# Designing a minibinder against a Planctomycetota ferredoxin

The starting design is a 63-residue minibinder of three helices, set against a ferredoxin from Planctomycetota. A prediction model supplies every structure and every effect on binding here; none is measured.

Target: MKDVKNGKPEVASAAKKAVKLGFGRSSHVLVICMDRKTGKCCKGEAMAEAWKHLKTRCRELRKAGHAPVIRIKSACLDICKAGPIIGVLPDDVWYGFCTPAVIDRIFDEHLAKGDIVNEYVIASNQQTS

Starting binder: DRTLEAFRRLIRALEEAGFGENDPIMKILREVVRLYEAYAENSKRRRIFRKVMKAFIEELLNQ

A model of the two together, with the target as the first chain:
Amino acid sequence: MKDVKNGKPEVASAAKKAVKLGFGRSSHVLVICMDRKTGKCCKGEAMAEAWKHLKTRCRELRKAGHAPVIRIKSACLDICKAGPIIGVLPDDVWYGFCTPAVIDRIFDEHLAKGDIVNEYVIASNQQTS
Amino acid sequence: DRTLEAFRRLIRALEEAGFGENDPIMKILREVVRLYEAYAENSKRRRIFRKVMKAFIEELLNQ
């Protein structure tokens, strides 16, 4: 896609990054809370472990030929408890206590089958405003 | 709301770059806006979604 002349340089840059991340192919985005400041929501080791495991699972999906799952780091969400925290979009389902085992369930049950892992849900919006 | 406006700029940038209305990511980004606006009376949820919007902006515009 080459539309640089029809847009600002930042448009072309965002589009290039979006393609690299799999934006045109992905149906889910995982947002992980990265609280690196105090460790109040969980230990920094647990945060690093969760991020690494997310990377591994995303890599496994690509290798298996499945639609990619985009992961995005967020600055501290100020929940400060029940970490590591992962939100699933567009579903608006937020999981806490996301150890590698919980992440596996998110991938294998929620993302693969549409079955929310209710045991670890700390917030969801199943209702309209 | 500076964050919401910047996020809407991101959406427009992706549309200009050729991401269509039915692309899954465009649906996700619009849903983030919808949820943010739907949480008008839930300050905790709005803070979380502002950070979600900032995370997208950083990832896509901070190259």
């Amino acid at each position: 896609m080459k539309d640089v002349k029809n847009g600002k340089p930042e448009v072309a840059s965002a589009a290039k990054k979006a393609v690299k991340l799999g934006f045109g192919r992905s149906s889910h985005v995982l947002v992980i809370c990265m609280d690196r400041k105090t460790g109040k929501c969980c230990k920094g080791e647990a945060m690093a472990e969760a991020w690494k495991h997310l990377k591994t699972r995303c890599r496994e999906l690509r290798k298996a030929g499945h639609a990619p799952v985009i992961r995005i780091k967020s600055a501290c969400l100020d929940i400060c408890k029940a970490g590591p925290i992962i939100g699933v979009l567009p579903d608006d389902v937020w999981y806490g206590f996301c150890t590698p085992a919980v992440i596996d369930r998110i991938f294998d049950e929620h993302l693969a089958k549409g079955d929310i892992v209710n045991e670890y849900v700390i917030a969801s919006n199943q209702q309209t405003s | 709301d500076r964050t919401l406006e910047a996020f809407r700029r991101l959406i427009r940038a992706l549309e200009e770059a050729g991401f269509g209305e039915n692309d899954p990511i465009m649906k996700i980004l619009r849903e983030v806006v919808r949820l943010y606006e739907a949480y008008a009376e839930n300050s905790k949820r709005r803070r979380i979604f502002r950070k979600v919007m900032k995370a997208f902006i950083e990832e896509l515009l901070n190259q």

Binder helix 1 lies against the target helix bearing Val11 and Ala15. Helices 2 and 3 cover a nonpolar surface that includes target Phe23, Val29, Ile72, Leu89, Pro90 and Trp94. Binder Arg45, Lys51 and Glu59 form salt bridges with target Asp92, Asp78 and Lys17, respectively.

Each step mutates the parent, meaning the best design so far. Only a predicted improvement replaces it.

## 1. L61N

Leu61, in binder helix 3, grazes target Glu10 and Ala14. Relative to the parent, L61N makes a predicted equivalent binder.

Asn61 still brushes target Ala14. The leucine probably buries too little surface for a polar replacement to matter.

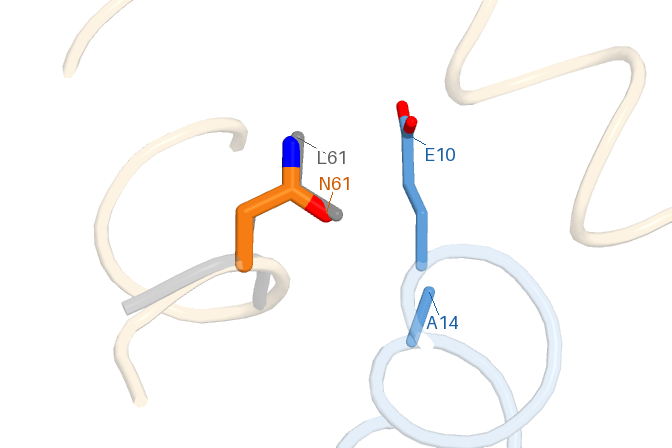
L61N near target Glu10 and Ala14, with the old side chain gray, the new one orange and target residues blue. These views use one predicted model apiece and draw its polar contacts as dashes; only those that persist from model to model count as bonds in the text.

## 2. Y39T

Tyr39, in a binder loop, hydrogen-bonds to target Asp92 and Asn125. Predicted affinity for the Y39T variant stays about the same.

The shorter threonine makes no lasting contact. The lost hydrogen bonds may be worth little because water can replace them.

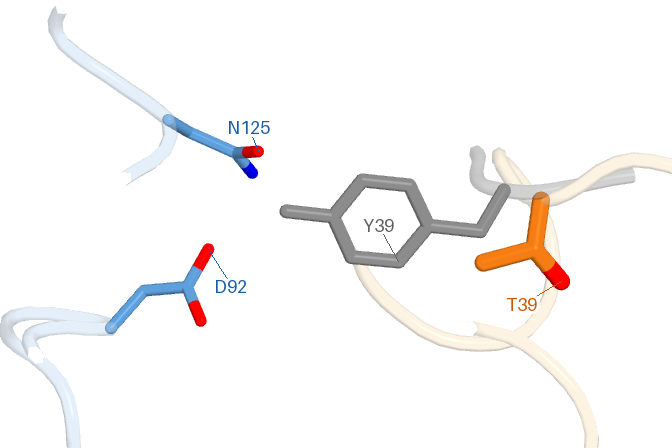
Y39T with target Asp92 and Asn125.

## 3. L35R

Leu35, in binder helix 2, rests against target Asp92. The L35R variant is predicted to bind better, and it becomes the parent.

Arg35 only lightly touches target Asp92, Asn125 and Gln127, but a positive side chain plausibly suits this acidic, polar spot better than leucine. Elsewhere, binder Asp23 gains a hydrogen bond to the backbone of target Gly24, and binder Ile25 reaches target Ser26 and Ser27, while a few other contacts disappear.

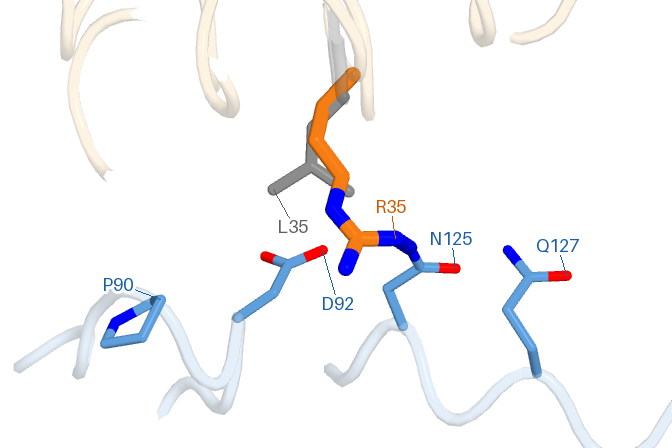
L35R with target Pro90, Asp92, Asn125 and Gln127.

## 4. I25T, R45Y and L61G

Ile25, in binder helix 2, contacts target Phe23, Ser26, Ser27, Val29 and Ile70. In helix 3, Arg45 pairs with target Asp92, and Leu61 skims target Glu10 and Ala14. With these three mutations, the binder is expected to bind less strongly.

Thr25 keeps target Phe23 and Ile70 and hydrogen-bonds to the Ser26 backbone. Tyr45 trades the salt bridge for contact with target Ala123, and Gly61 has no steady partner. Lost charge pairing or glycine's poor helix propensity could be responsible; the step cannot separate them.

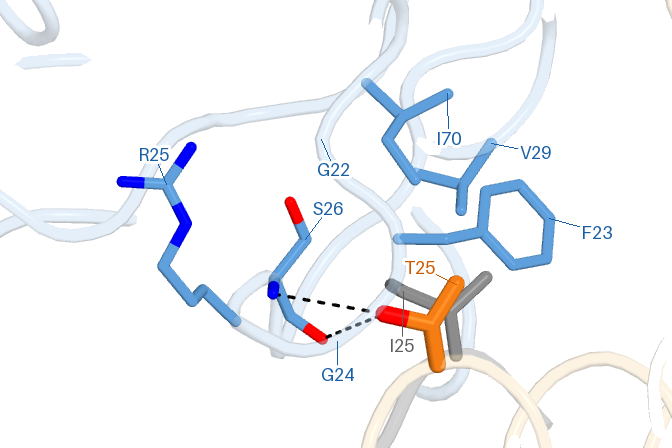
I25T with target Phe23, Ser26, Val29 and Ile70.

## 5. L10F, A17S and R45M

In binder helix 1, Leu10 brushes target Ala14 and Ala17 sits against target Ala15. Arg45 holds its salt bridge to target Asp92. According to the model, the three mutations together decrease binding.

Phe10 has no steady contact, Ser17 only grazes target Val11 and Ala15, and Met45 cannot pair with the aspartate. Both variants that replace Arg45 fare worse, which hints that its charge helps, though neither isolates it.

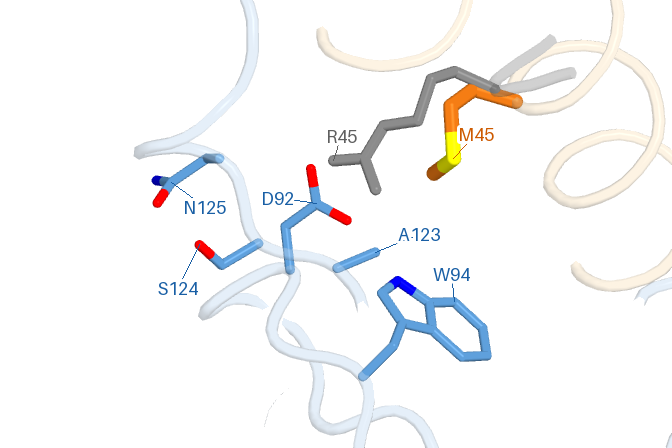
R45M with target Asp92, Trp94 and Asn125.

## 6. D23K, I28M and F49Y

Binder Asp23, in a loop, bonds to the backbone of target Gly24. Ile28, in helix 2, lies on target His28, Val29, Leu89 and Pro90, while Phe49, in helix 3, just reaches target Asp92. The computed outcome is a complex of about unchanged stability.

Lys23 loses the hydrogen bond, but Met28 preserves most of the nonpolar packing. Tyr49 hydrogen-bonds to target Asp92 as the bridge from binder Arg45 lapses. Gains and losses may cancel.

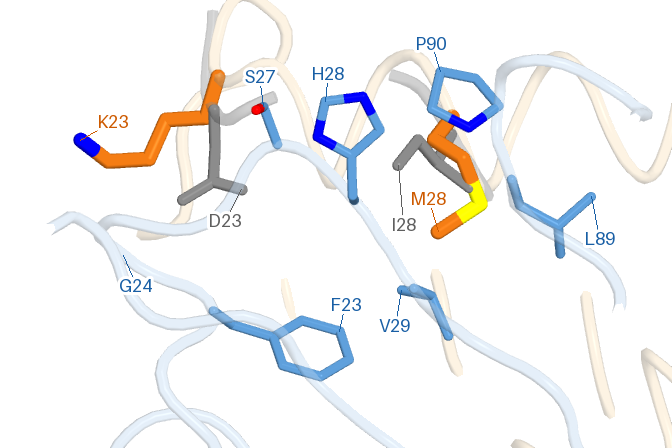
I28M and D23K with target Phe23, Gly24, Val29, Leu89 and Pro90.

## 7. A17V

Binder Ala17 sits against target Ala15, where two helices meet. Relative to the parent, A17V makes a poorer predicted binder.

Val17 keeps that contact, but binder Leu14 loses target Ala14 and binder Asp23 loses its bond to target Gly24. The branched side chain may shift the binder at a spot better suited to alanine.

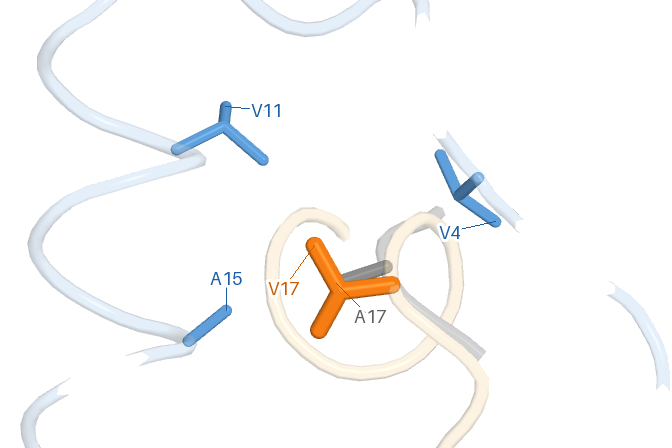
A17V with target Val4, Val11 and Ala15.

## 8. L10F and D23L

Binder Leu10 lightly touches target Ala14, and binder Asp23 hydrogen-bonds to the backbone of target Gly24. Predicted affinity for the double variant goes down.

Phe10 again finds no steady partner, and Leu23, whose side chain cannot hydrogen-bond, only skims target Phe23 and Gly24. As in step 5, binder Leu14 loses target Ala14, so the bulky ring may disturb helix 1. Either mutation could account for the decline.

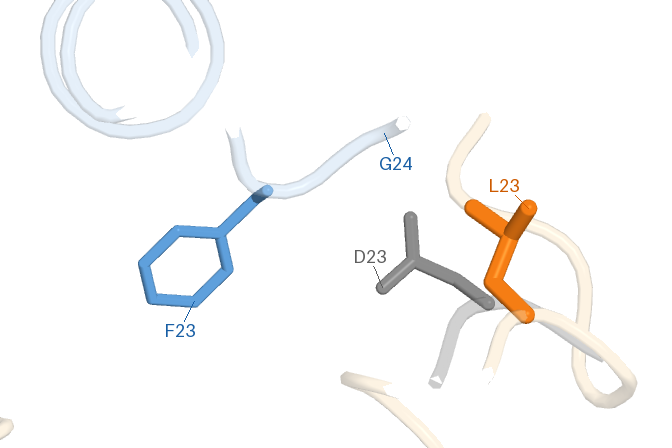
D23L with target Phe23 and Gly24.

## 9. F19Y and I28R

Phe19, in a binder loop, nestles against target Ala15, Ala18 and Phe23. Binder Ile28 covers target His28, Val29, Leu89 and Pro90. This variant is predicted to bind far worse and is dropped.

The model cannot place it reliably, so there are no new contacts to read. Both mutations bring polar groups to largely nonpolar sites, and burying arginine's charge is likely to be especially costly.

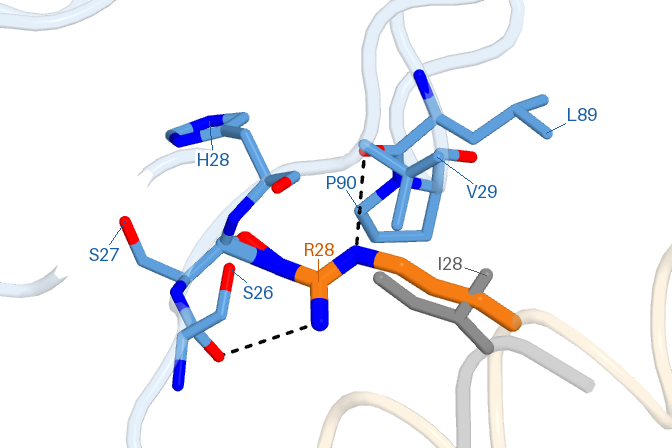
I28R with target His28, Val29, Leu89 and Pro90.

## 10. I25S and F49L

Binder Ile25 spreads across target Phe23, Ser26, Ser27, Val29 and Ile70, while binder Phe49 grazes target Asp92. With both mutations, the binder is expected to bind about as strongly.

Ser25 keeps target Phe23 and hydrogen-bonds to the Ser26 backbone, and Leu49 remains marginal. Position 25 seems to tolerate a small polar residue, which suggests that the loss in step 4 may come from the other mutations.

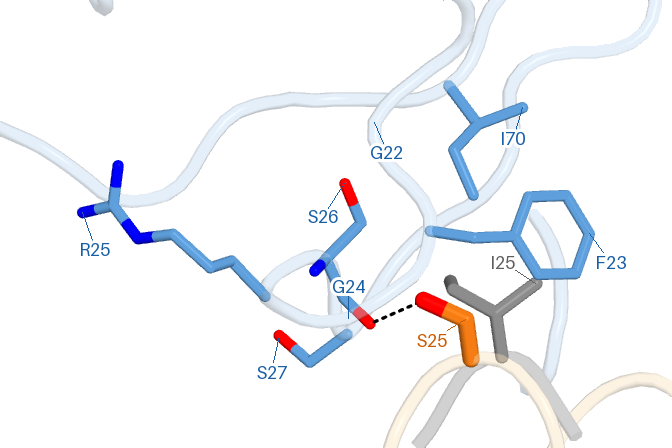
I25S with target Phe23, Ser26, Ser27 and Ile70.

## 11. I28K and R47M

Binder Ile28 occupies the patch around target Val29, Leu89 and Pro90. Arg47, in binder helix 3, forms a salt bridge with target Asp78. According to the model, the pair greatly decreases binding.

Lys28 retains target Leu89 and Pro90 and bonds to the Pro90 backbone, but loses His28 and Val29. Met47 merely brushes target Leu77. The Arg47 bridge also vanishes in step 6 without a net penalty, so suspicion falls on a second poorly accommodated charge at position 28.

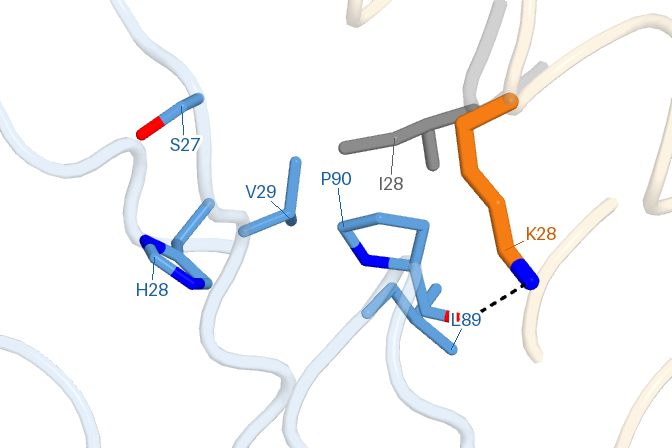
I28K with target His28, Val29, Leu89 and Pro90.

## 12. A13R and R35P

Ala13, in binder helix 1, contacts target Val11, and binder Arg35 lies near target Asp92, Asn125 and Gln127. The computed outcome of the two mutations is a destabilized complex.

Arg13 still touches target Val11, while Pro35 has no lasting contact. Proline removes the charge gained in step 3 and probably distorts helix 2, though Arg13 may share the blame.

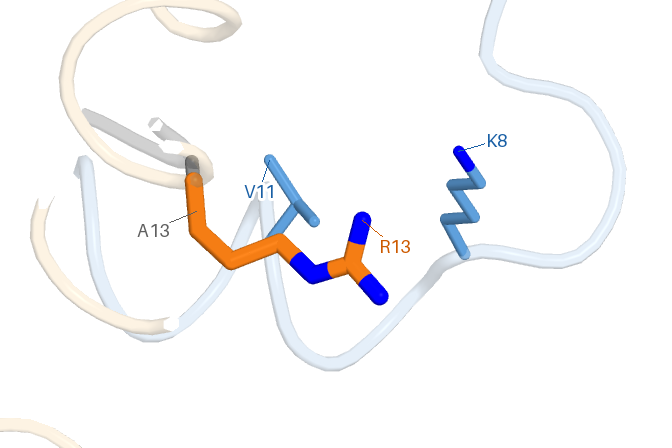
A13R with target Lys8 and Val11.

## 13. L14V and L60Q

Leu14, in binder helix 1, meets target Ala14 and Phe23. Leu60, in helix 3, fits among target Lys17, Ala18, Leu21 and Phe23. Relative to the parent, these mutations make a far poorer predicted binder.

No trustworthy bound arrangement emerges. Shortening one leucine and making the other polar plausibly undermines the hydrophobic cluster around target Phe23, but their shares are unknown.

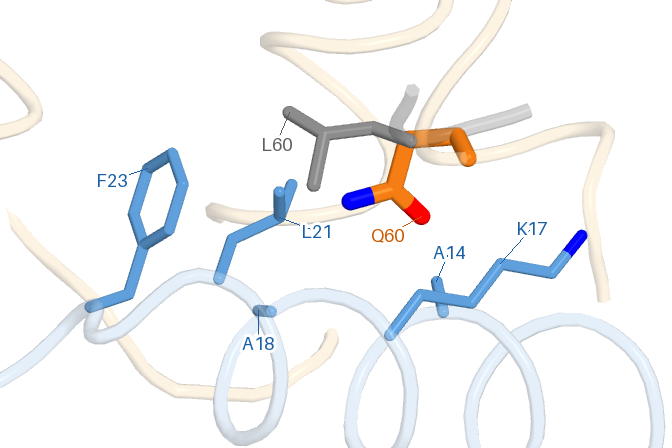
L60Q with target Lys17, Ala18, Leu21 and Phe23.

## 14. D23Q

Binder Asp23 hydrogen-bonds to the backbone of target Gly24. Predicted affinity for the D23Q variant goes down.

Gln23 only grazes the glycine, and binder Leu14 and Ala17 lose their contacts with the target helix. The short aspartate may help seat the binder. All three replacements lose its bond, although the neutral result in step 6 suggests that the cost can be offset.

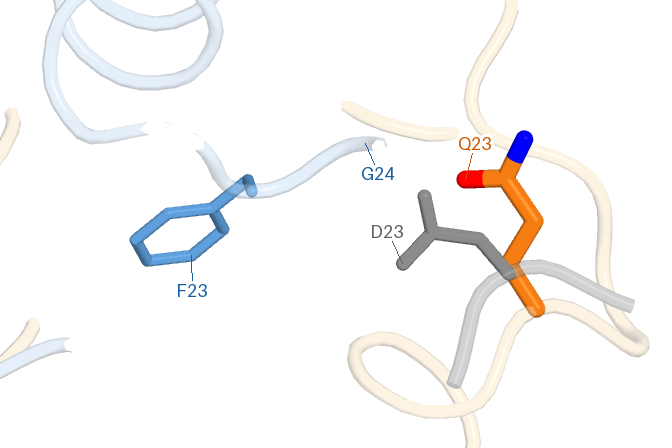
D23Q with target Phe23 and Gly24.

## 15. L29M and F49R

Leu29, in binder helix 2, lies against target Phe23, and binder Phe49 makes slight contact with target Asp92. This variant is predicted to bind better and is kept as the new parent.

Met29 maintains the contact with target Phe23, while Arg49 takes over the Asp92 salt bridge from binder Arg45. Binder Ala55 also gains target Ile72. Variants with tyrosine or leucine at 49 bring no gain, so a well-placed charge is an appealing explanation, but methionine may contribute too.

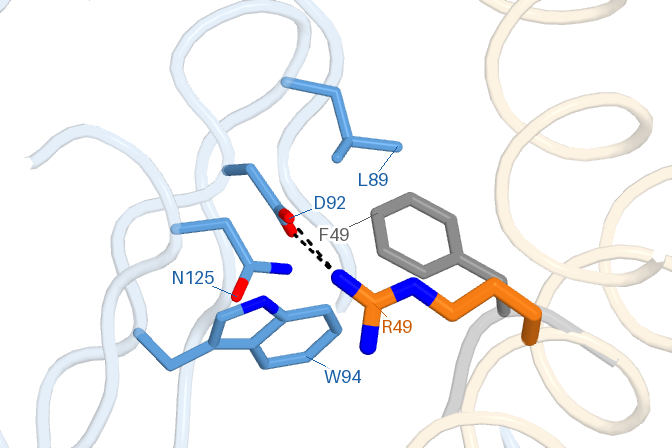
F49R with target Leu89, Asp92, Trp94 and Asn125.

## 16. A13I, K44P and L60I

Binder Ala13 touches target Val11; Lys44, early in helix 3, has no steady partner; and Leu60 contacts target Lys17, Ala18 and Phe23. With these mutations, the binder is expected to bind more strongly, and all three are carried forward.

Ile13 reaches target Glu10 as well as Val11, and Ile60 settles against target Ala14, Leu21 and Phe23. Binder Glu16 and Ala17 gain contacts with target Val11 and Ala15. Pro44 makes none, but proline can suit the start of a helix. Closer nonpolar packing is a likely benefit, though no single mutation can be credited.

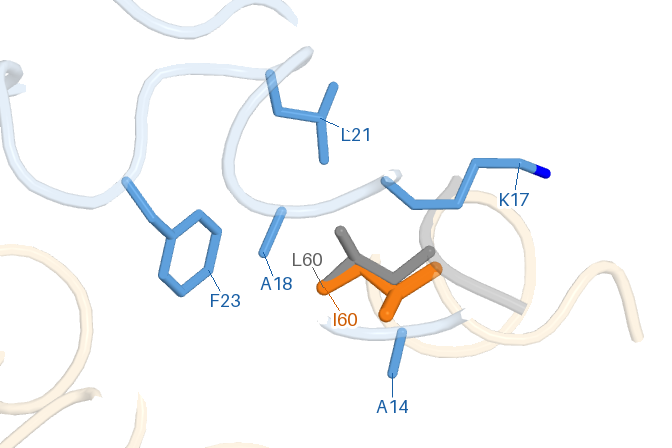
L60I with target Ala14, Lys17, Ala18, Leu21 and Phe23.

## 17. I25A

Binder Ile25 contacts target Phe23, Ser26, Ser27, Val29 and Ile70. According to the model, I25A leaves binding essentially unaffected, so the parent stays.

Ala25 retains only target Phe23, while binder Ile28 picks up target His28 and binder Arg45 reaches target Gln127. As step 10 suggests, a side chain can touch many residues and still be dispensable.

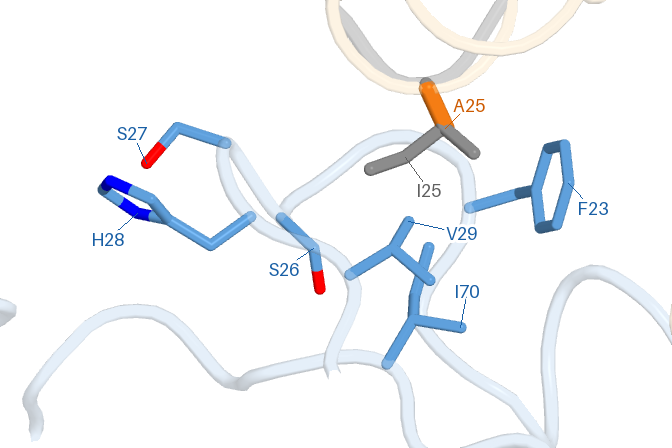
I25A with target Phe23, Ser26, Ser27, Val29 and Ile70.

## The best design and what the target wants

The best design comes from step 16 and carries A13I, L29M, L35R, K44P, F49R and L60I. It is predicted to bind far better than the starting design, and its interface is modelled with confidence.

Final binder: DRTLEAFRRLIRILEEAGFGENDPIMKIMREVVRRYEAYAENSPRRRIRRKVMKAFIEEILNQ

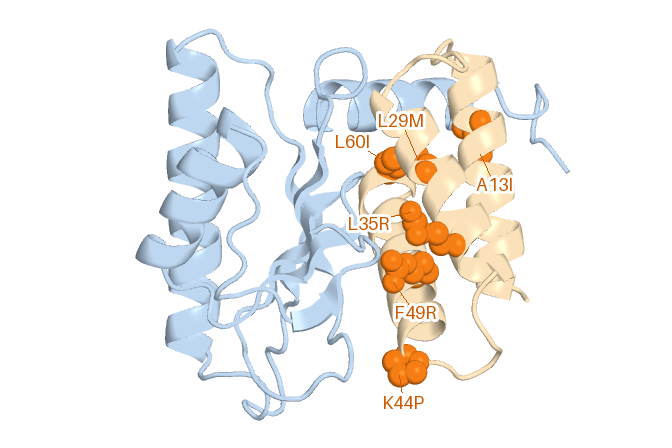
The final complex, with the target pale blue, the binder pale orange and side chains that differ from the start as orange spheres.

The predictions favor a nonpolar cluster around target Phe23, supplied by binder Leu14, Phe19, Met26, Met29 and Ile60. Binder position 28 suits isoleucine or methionine against target Leu89 and Pro90. Along the target helix, the best design has isoleucine at binder position 13 and a small alanine at 17. Binder Ile48, Val52, Ala55 and Phe56 cover target Val29, Val31, Ile72 and Trp94, and Lys51 pairs with target Asp78, though these positions go untested.

Beside target Asp92, the predictions favor positive charge: binder Arg35 and Arg49 both form salt bridges to it in the final model. They also favor aspartate at binder position 23, next to the backbone of target Gly24. Binder positions 25, 39 and 61 appear more forgiving.

The largest predicted losses accompany a charge at binder position 28, or a shortened residue 14 combined with a polar residue 60. Valine at 17 and glutamine at 23 are each disfavored alone. Phenylalanine at 10, proline at 35 and uncharged replacements for Arg45 also look best avoided, although that evidence comes only from combined mutations.